Mutating an antibody Fv against a DUF721 domain-containing protein from Terriglobus

The site on this Terriglobus DUF721 protein posed an awkward chemical problem. It was a mostly helical stretch rich in arginine, glutamine and serine, with little hydrophobic surface to bury. Such side chains are flexible and well solvated, so a binder has to repay the cost of stripping away their water. All structures and effects on binding described here were computed, not measured.

Target sequence: MQTMRDLLRSVLGDSLSALPPVERLAAAWPVAAGSSIAVHSLVARLEGTVVTVHVADRAWLQQLRSMTPQLRGELSRIARVPLTDILFEYSHD

Starting Fv: VH: DVQLKQSGSSLVQPSQSLSVTCTVSGFSLTSYTIHWVRQSPGKGLEWLGVIWLEGYTGYNAAFISRLSITKDNSKSQVFFKMNSLQARDTAIYYCARENHDDDDSEPGAYWGQGTSVTVSS VL: DIQVTQTPSSLSASLGGKVTITCKTSQDIDNELAWYQHKPGKGPRLLIHYASKLQPGIPSRFSGSGSGRDYSFSISNLEPEDIATYYCLQYYAANTFGGGTKLEIK

Predicted complex (target, then binder):
């Protein structure tokens, strides 16, 4: 039996298939990371298989960098974009 | 004005659990993260884990199967629990607050007084 | 996990001399490397953060440098109070202490 989270991931990925990869990643980010993280961060760019996420609050940098394996996997699965890494950079915006 | 006060020293039997409470003052646990570190005769300083602002935790891989860090923001308390202690876990256990601002991040600069834990062999 | 290799494990030096300790990391840590002093009976004391930024109240005879994966820490004009064990710490992702360097002054 598929969990609600698994179903949401599948439906979102199907809906976004027409978008460019970086836009799919940006749309998937709040689902992969959760709302608390998403209000403080933004997918900035994709270079090859490495996505850069800007973080508005330094308090989150270490946590996000420590969570990279999980976040990369979820983001890649939901957006259907192959990723080898996520780079978190502080940005005031 | 920033203080971290830890619960007192413990003598623990092998296989038993350790619980340490870190009570903070002069800041809010909703704004700052708390790390746990120990100093043992055999390995010096070891980072054990962290609890971040919204309650997510990170643990040293060597301890993840037996370590739990939680907090109560309204009581200004962080709770450290480690299970299945053995003689090698004899150490002084510390809580520490990191600091960060617009310029950079700073690791633990404010430390608790330490909790001496002896595991009888 | 980010590995940290600190060398040497011990040092013996004369008063007024200079010592240097190094730390290498398994990946680039964007200068998020700190140095601590630890004395028996006291908690660890943060000396330097961000590779080279001296903490308030720490004498200028303590210094740090480096970038990328290679970092150094030096104490000049050694004084008796400098007898301690020194540790580096990476705090880029999770935290990892170096193995420590025990400093003795003869």
């Amino acid at each position: 039996m598929q969990t609600m989270r698994d179903l949401l991931r599948s439906v979102l990925g199907d809906s976004l298939s027409a978008l460019p990869p970086v836009e799919r990643l940006a749309a998937a980010w709040p689902v992969a990371a959760g709302s608390s993280i998403a209000v403080h961060s933004l997918v900035a760019r994709l270079e090859g298989t490495v996505v850069t996420v800007h973080v508005a609050d330094r308090a989150w940098l270490q946590q996000l960098r420590s969570m990279t394996p999980q976040l990369r996997g979820e983001l890649s699965r939901i957006a259907r974009v192959p990723l080898t890494d996520i780079l978190f950079e502080y940005s005031h915006d | 004005d920033v203080q971290l006060k830890q619960s007192g020293s413990s003598l623990v039997q092998p296989s038993q659990s350790l619980s340490v409470t870190c009570t903070v003052s002069g800041f809010s646990l909703t704004s700052y993260t708390i790390h746990w570190v120990r100093q043992s005769p055999g390995k010096g300083l070891e980072w054990l884990g962290v609890i971040w602002l919204e309650g997510y935790t990170g643990y040293n891989a060597a301890f993840i199967s037996r370590l739990s860090i939680t907090k109560d923001n309204s009581k200004s308390q962080v709770f450290f629990k480690m299970n299945s202690l053995q003689a090698r876990d004899t150490a002084i256990y510390y809580c520490a607050r990191e600091n960060h601002d617009d310029d950079d991040s700073e690791p633990g600069a404010y430390w608790g007084q330490g909790t001496s834990v002896t595991v009888s062999s | 996990d980010i590995q940290v290799t600190q060398t040497p494990s011990s040092l013996s030096a004369s008063l007024g001399g200079k010592v240097t300790i190094t730390c290498k990391t398994s990946q680039d840590i964007d200068n998020e490397l700190a140095w601590y002093q630890h004395k028996p009976g006291k908690g660890p004391r943060l000396l330097i953060h961000y590779a080279s930024k001296l903490q308030p109240g720490i004498p200028s005879r303590f210094s740090g440098s480096g970038s990328g994966r290679d970092y150094s820490f030096s104490i000049s004009n050694l004084e008796p109070e400098d007898i301690a064990t020194y540790y580096c710490l990476q705090y880029y992702a999770a935290n990892t202490f170096g193995g420590g360097t025990k400093l003795e002054i003869k």

Numbering runs sequentially along each chain. Binder residues carry VH or VL, and all others belong to the target. A script chose the mutations, and each variant was compared with the template, meaning the best design up to that point.

At the start, VH Trp52 lay against Gln62, Gln63 and Ser66, while CDR-H3 reached Arg58, Ala59 and Tyr90. VL Glu32 formed a salt bridge with Arg65, and CDR-L3 ran along Gln62, Arg65 and Ser66.

VH Tyr56Phe/VL Ala94Leu was a better predicted binder and became the template. In CDR-L3, VL Leu94 kept the backbone hydrogen bond to Ser66 and added side-chain contact there, though the bond to Gln62 dropped out in this model. In CDR-H2, VH Phe56 only grazed Gln63, where tyrosine had rested. VL Asp30 gained a salt bridge to Arg65, while VH Glu54 lost its bond to Ser36. Better coverage of Ser66 may have helped, but neither mutation was tested alone.

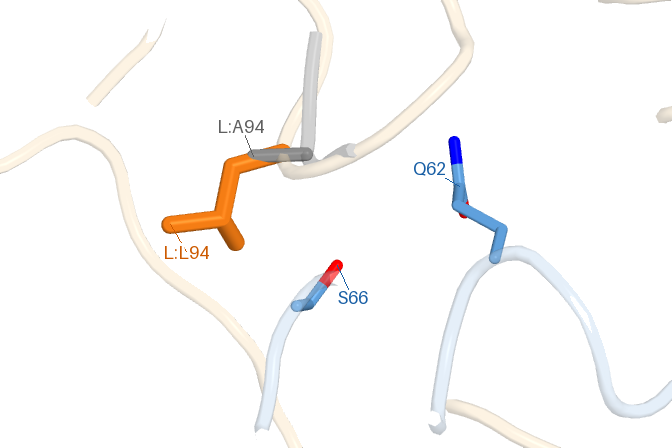
VL Ala94Leu beside Gln62 and Ser66, with the old side chain in gray, the new one in orange and target residues in blue. These views use one predicted model apiece and draw its polar contacts as dashes; only those that persist from model to model count as bonds in the text.

VL Tyr91Asp/Leu94Ala gave a much poorer predicted binder. VL Asp91 lacked the tyrosine's backbone hydrogen bond to Gln62, and VL Ala94 bonded to Gln62 and Ser66 through the backbone but gave up the leucine's packing. The bonds from VH Trp52 to Gln62 and VH Asp103 to Arg58 also disappeared. Shrinking both side chains may have left CDR-L3 poorly supported.

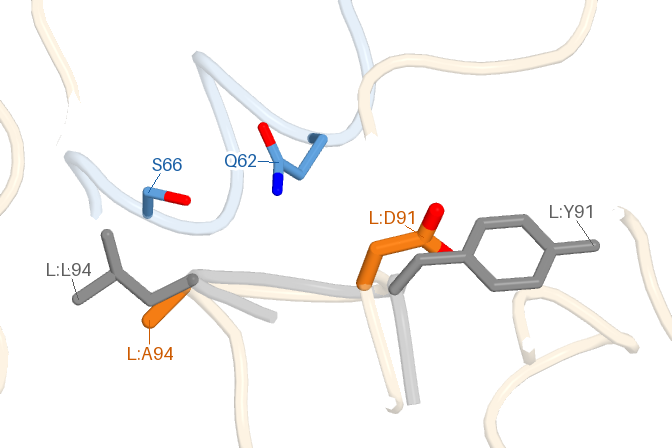
VL Tyr91Asp/Leu94Ala, shown with Gln62 and Ser66.

With VL Tyr91Trp/Tyr92Pro, the Fv was again a far poorer predicted binder. The tyrosines had provided a backbone bond to Gln62 and a surface for Arg65, respectively. The variant could not be placed reliably, so its contacts were unknown. Proline restricts the backbone and tryptophan needs extra room, and either could have distorted the loop.

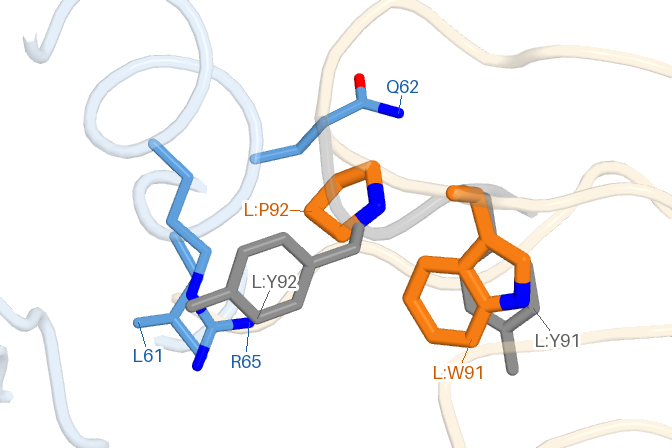
VL Tyr91Trp/Tyr92Pro laid onto the template's pose, near Leu61, Gln62 and Arg65.

VH Ser105Tyr/VL Tyr50Arg made a better predicted binder, and both mutations were carried forward. The CDR-H3 serine had hardly reached Arg58, whereas VH Tyr105 spread across Arg58, Ala59 and Gln62. In CDR-L2, VL Arg50 replaced a tyrosine with no stable contact and lay against Arg58 despite their like charges. VL Glu32 gained a salt bridge to Arg58, which may have offset that repulsion. The added contact seemingly outweighed the loss of hydrogen bonds from VH Trp52 and VL Tyr91 to Gln62, though the credit could not be divided.

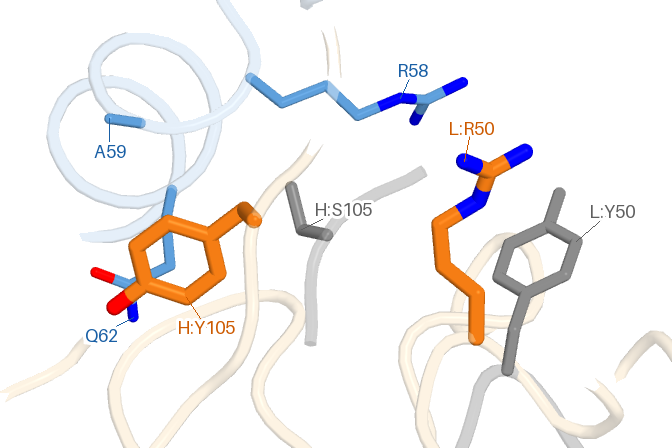
VH Ser105Tyr/VL Tyr50Arg with Arg58, Ala59 and Gln62.

VH Trp52Gln/VL Tyr92Met turned out to be a much poorer predicted binder. The tryptophan had covered Gln63 and Ser66, and the tyrosine had flanked Arg65. No dependable binding mode emerged without them, perhaps because flexible side chains could not replace the broad, rigid faces of the rings.

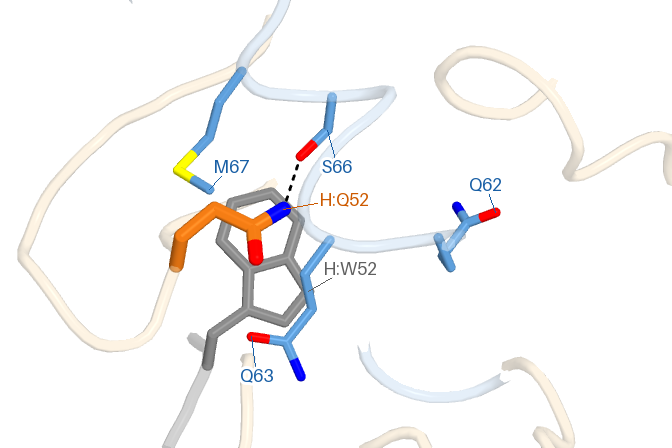
VH Trp52Gln amid Gln62, Gln63, Ser66 and Met67.

On its own, VL Tyr92Thr produced a far poorer predicted binder. Threonine only brushed Gln62 and Arg65, and nearby VL Leu94 lost its backbone bonds to Gln62 and Ser66 along with its packing. An aromatic ring offers arginine a large surface to lie along, and this result suggested that the tyrosine also held the rest of the loop against the helix.

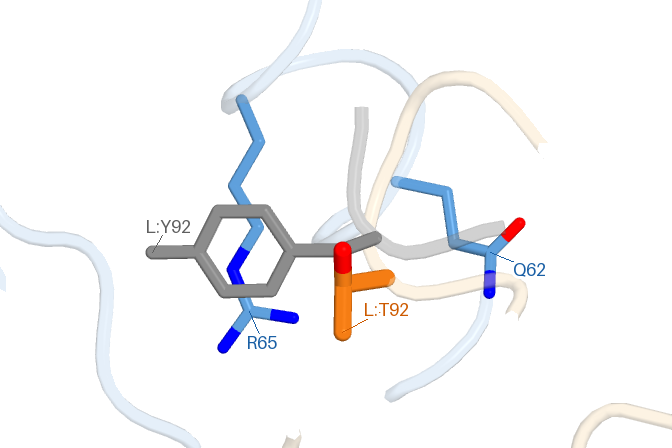
VL Tyr92Thr next to Gln62 and Arg65.

The VL Asn95Lys variant was a much poorer predicted binder too. Neither residue made more than marginal contact with Gln62, but the Fv shifted on the target. VH Trp52 moved from Ser66 toward Gln62, VH Phe56 met Trp60 and Gln63, and VH Tyr105 left Ala59 and Gln62. The long, charged lysine may have fitted badly at the base of CDR-L3.

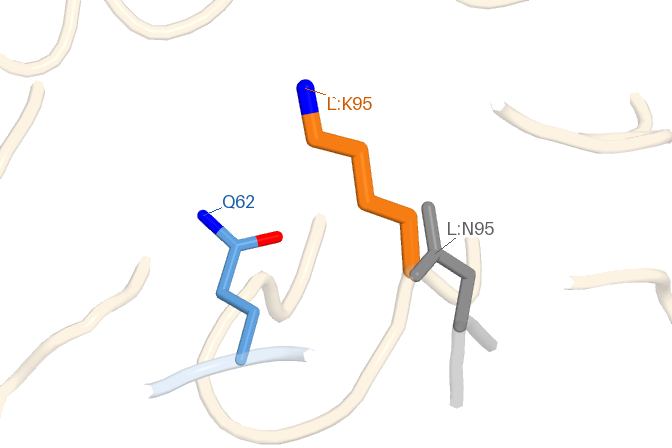
VL Asn95Lys near Gln62.

VH His100Val/VL Tyr92Arg resulted in a far poorer predicted binder. The histidine had sat against Ala59 and the tyrosine against Arg65, and the modelled complex was too uncertain to show what replaced those contacts. Losing the tyrosine ring and putting a positive charge near Arg65 were plausible causes, leaving the effect of the valine unresolved.

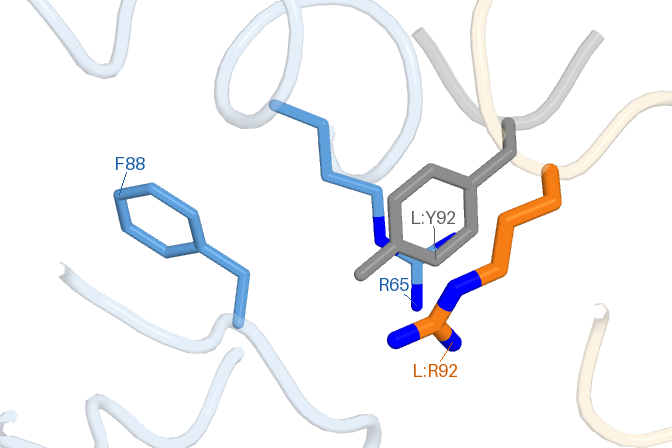
VL Tyr92Arg, drawn with Arg65 and Phe88.

VH Glu54Trp/VL Tyr91Arg was a poorer predicted binder. The CDR-H2 glutamate had touched Trp60 and hydrogen-bonded to Gln63, whereas tryptophan contacted Ala59, Trp60 and Gln63 without that bond. VL Arg91 made a backbone bond to Gln62, which the tyrosine scarcely reached in this template. However, VH His100 came off Ala59 and VH Tyr105 came off Gln62, so the new contacts may have come at the expense of CDR-H3.

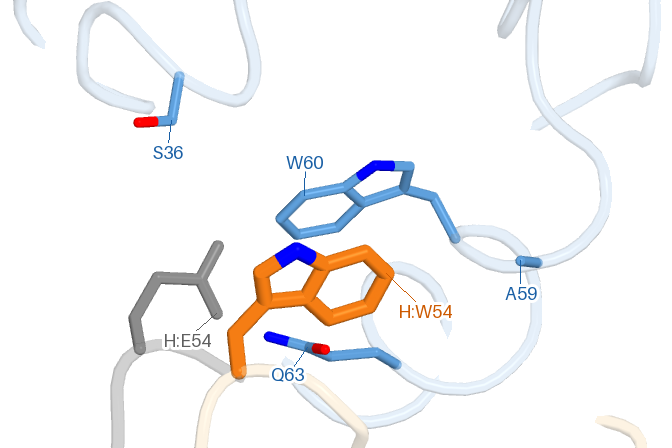
VH Glu54Trp with Ser36, Ala59, Trp60 and Gln63.

A much poorer predicted binder came from VL Ala93Asp. An acid beside Arg65 might look attractive, but the aspartate simply lay against it, as alanine had, without forming a salt bridge. VL Asp30 lost its own bridge to Arg65, VL Leu94 lost its bond to Ser66, and VH Tyr105 left Gln62. New backbone bonds from VL Tyr91 to Gln62 and VL Tyr92 to Arg65 did not compensate. The carboxylate probably paid a desolvation cost while disturbing an existing charge pair.

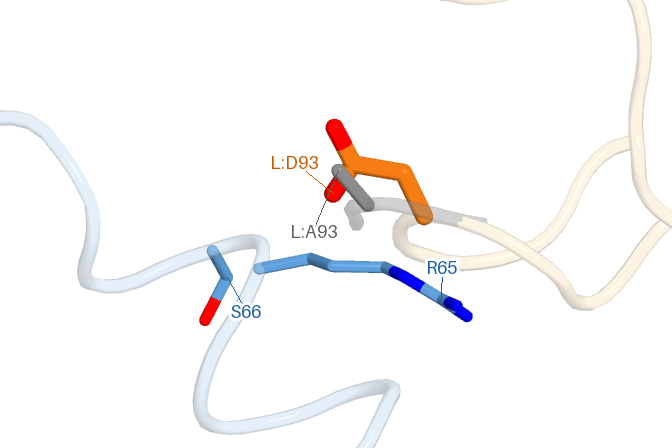
VL Ala93Asp beside Arg65 and Ser66.

VH Tyr105Trp/VL Arg50Lys yielded a poorer predicted binder. Tryptophan still covered Arg58 and Ala59 but missed Gln62. Lysine kept a positive charge near Arg58 without lying against it, perhaps because it lacks the flat guanidinium group that lets arginines stack. Both replacements thus gave up contact, although VH Leu53 gained some with Trp60.

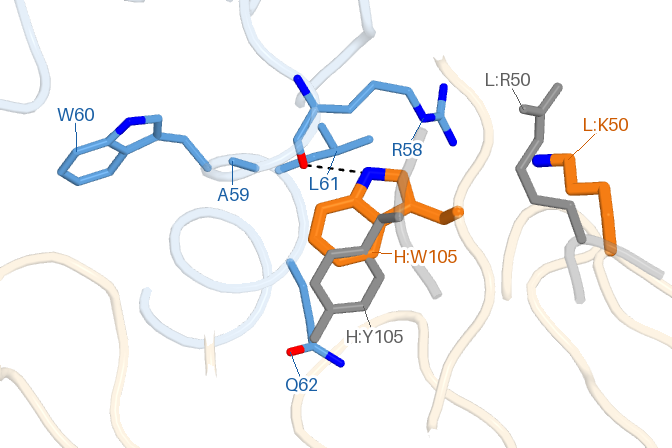
VH Tyr105Trp/VL Arg50Lys and the target stretch from Arg58 to Gln62.

For VH Asp104Glu/VL Leu94Ala, the outcome was a poorer predicted binder. Lengthening the CDR-H3 acid left its contact with Arg58 just as faint. VL Ala94 kept the backbone bonds to Gln62 and Ser66 but not the leucine's side-chain contact with Ser66, and VH Tyr105 slipped off Gln62. That lost packing was a plausible cause.

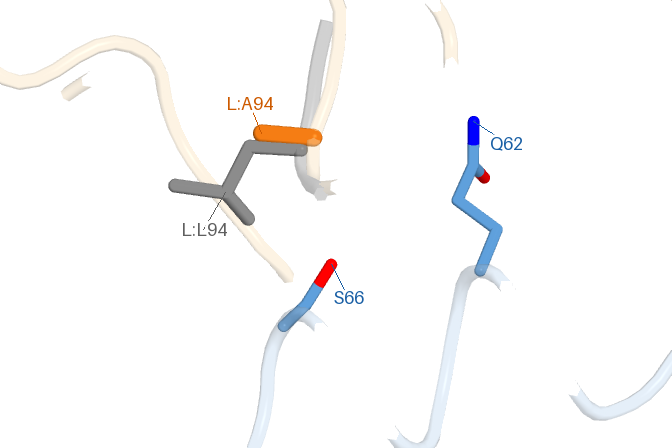
VL Leu94Ala with Gln62 and Ser66.

VH Leu53Pro was a better predicted binder and took over as the template. The leucine had made no consistent target contact, and proline only skimmed Gln63. Elsewhere, VL Tyr91 regained its backbone bond to Gln62. Direct contact explained little here, but proline may have steadied CDR-H2 between VH Trp52 and VH Glu54.

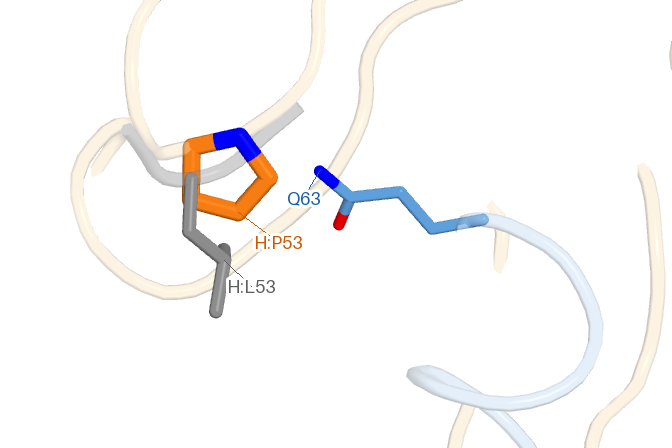
VH Leu53Pro near Gln63.

VH Trp52Phe/Tyr105Phe gave a poorer predicted binder. VH Phe52 retained Gln63 and Ser66 but fell short of Met67, which tryptophan reached in this template. VH Phe105 kept only Ala59, losing Arg58 and Gln62. VL Asn95 picked up a hydrogen bond to Gln62, yet the result suggested that ring size, polar groups or both mattered beyond aromatic character.

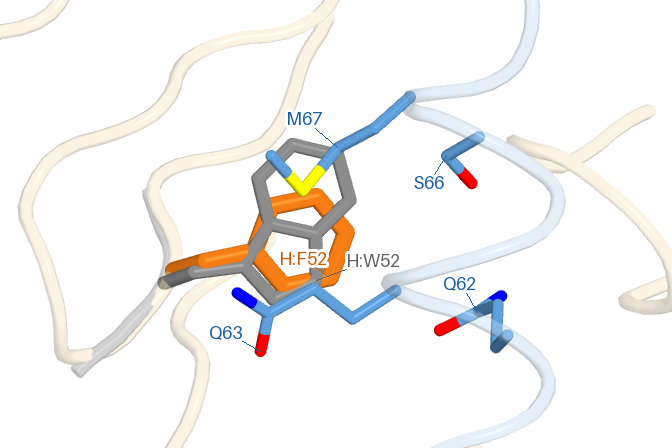
VH Trp52Phe with Gln62, Gln63, Ser66 and Met67.

The combination VH Asn99Arg/VL Leu94Ala was also a poorer predicted binder. Neither asparagine nor arginine at that CDR-H3 position engaged the target consistently. VL Ala94 again kept its backbone bonds without the packing against Ser66, and VL Tyr91 lost its bond to Gln62. Every return to alanine had fared worse, which pointed toward leucine, although another mutation always came with it.

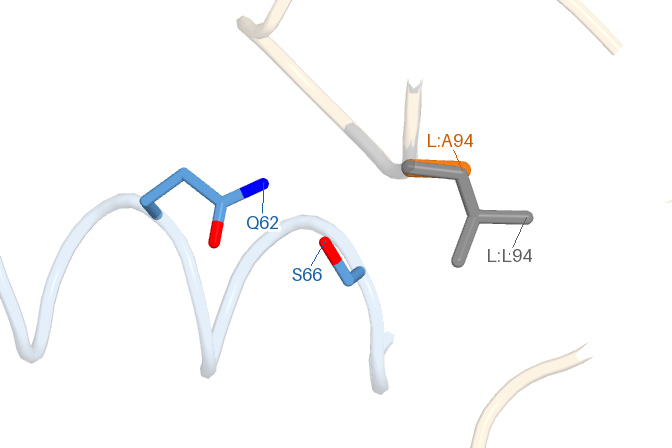
VL Leu94Ala alongside Gln62 and Ser66.

VL Glu32Asp was about as good a predicted binder as the template, which stayed unchanged. The CDR-L1 glutamate had bridged Arg58 and Arg65, while the shorter aspartate reached only Arg65. VH Asp103 and VL Arg50 also lost their contacts with Arg58. The contacts did not explain why this cost so little, though the Arg65 bridge may have been the more important one.

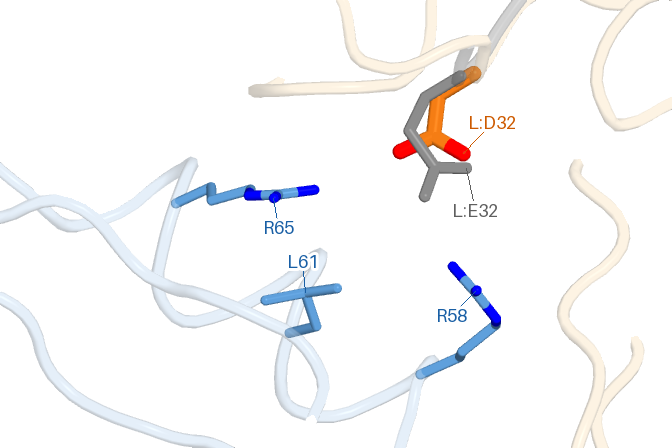
VL Glu32Asp with Arg58, Leu61 and Arg65.

The best design overall carried VH Leu53Pro/Tyr56Phe/Ser105Tyr and VL Tyr50Arg/Ala94Leu. It was a far better predicted binder than the starting Fv, and its interface was modelled with confidence.

Final Fv: VH: DVQLKQSGSSLVQPSQSLSVTCTVSGFSLTSYTIHWVRQSPGKGLEWLGVIWPEGFTGYNAAFISRLSITKDNSKSQVFFKMNSLQARDTAIYYCARENHDDDDYEPGAYWGQGTSVTVSS VL: DIQVTQTPSSLSASLGGKVTITCKTSQDIDNELAWYQHKPGKGPRLLIHRASKLQPGIPSRFSGSGSGRDYSFSISNLEPEDIATYYCLQYYALNTFGGGTKLEIK

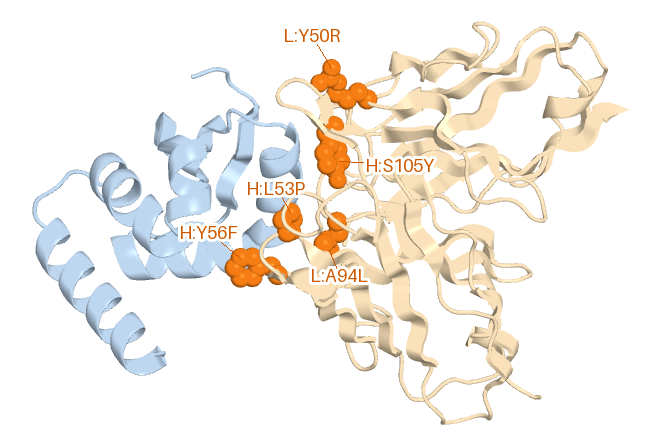
The whole final complex, with the target in pale blue, the binder in pale orange and side chains that differ from the start as orange spheres.

For this target, the predictions favored broad side chains laid across the polar helix, with acids positioned to meet its arginines. The clearest preferences were in CDR-L3: the VL Tyr92 ring and a small, neutral VL Ala93 against Arg65, and asparagine over lysine at VL 95. VL Asp30 and either acid at VL 32 supplied salt bridges to Arg65. Proline was favored over leucine at VH 53, possibly for loop shape.

With less certainty, because the evidence came from paired mutations, the predictions favored VL Leu94 over Ser66, VH Trp52 across Gln63, Ser66 and Met67, VH Tyr105 across Arg58, Ala59 and Gln62, and VL Arg50 beside Arg58. They argued against trimming these side chains, swapping one aromatic for another at VH 52 or VH 105, and introducing charge into VL 91 to 95, even where it looked complementary to the target.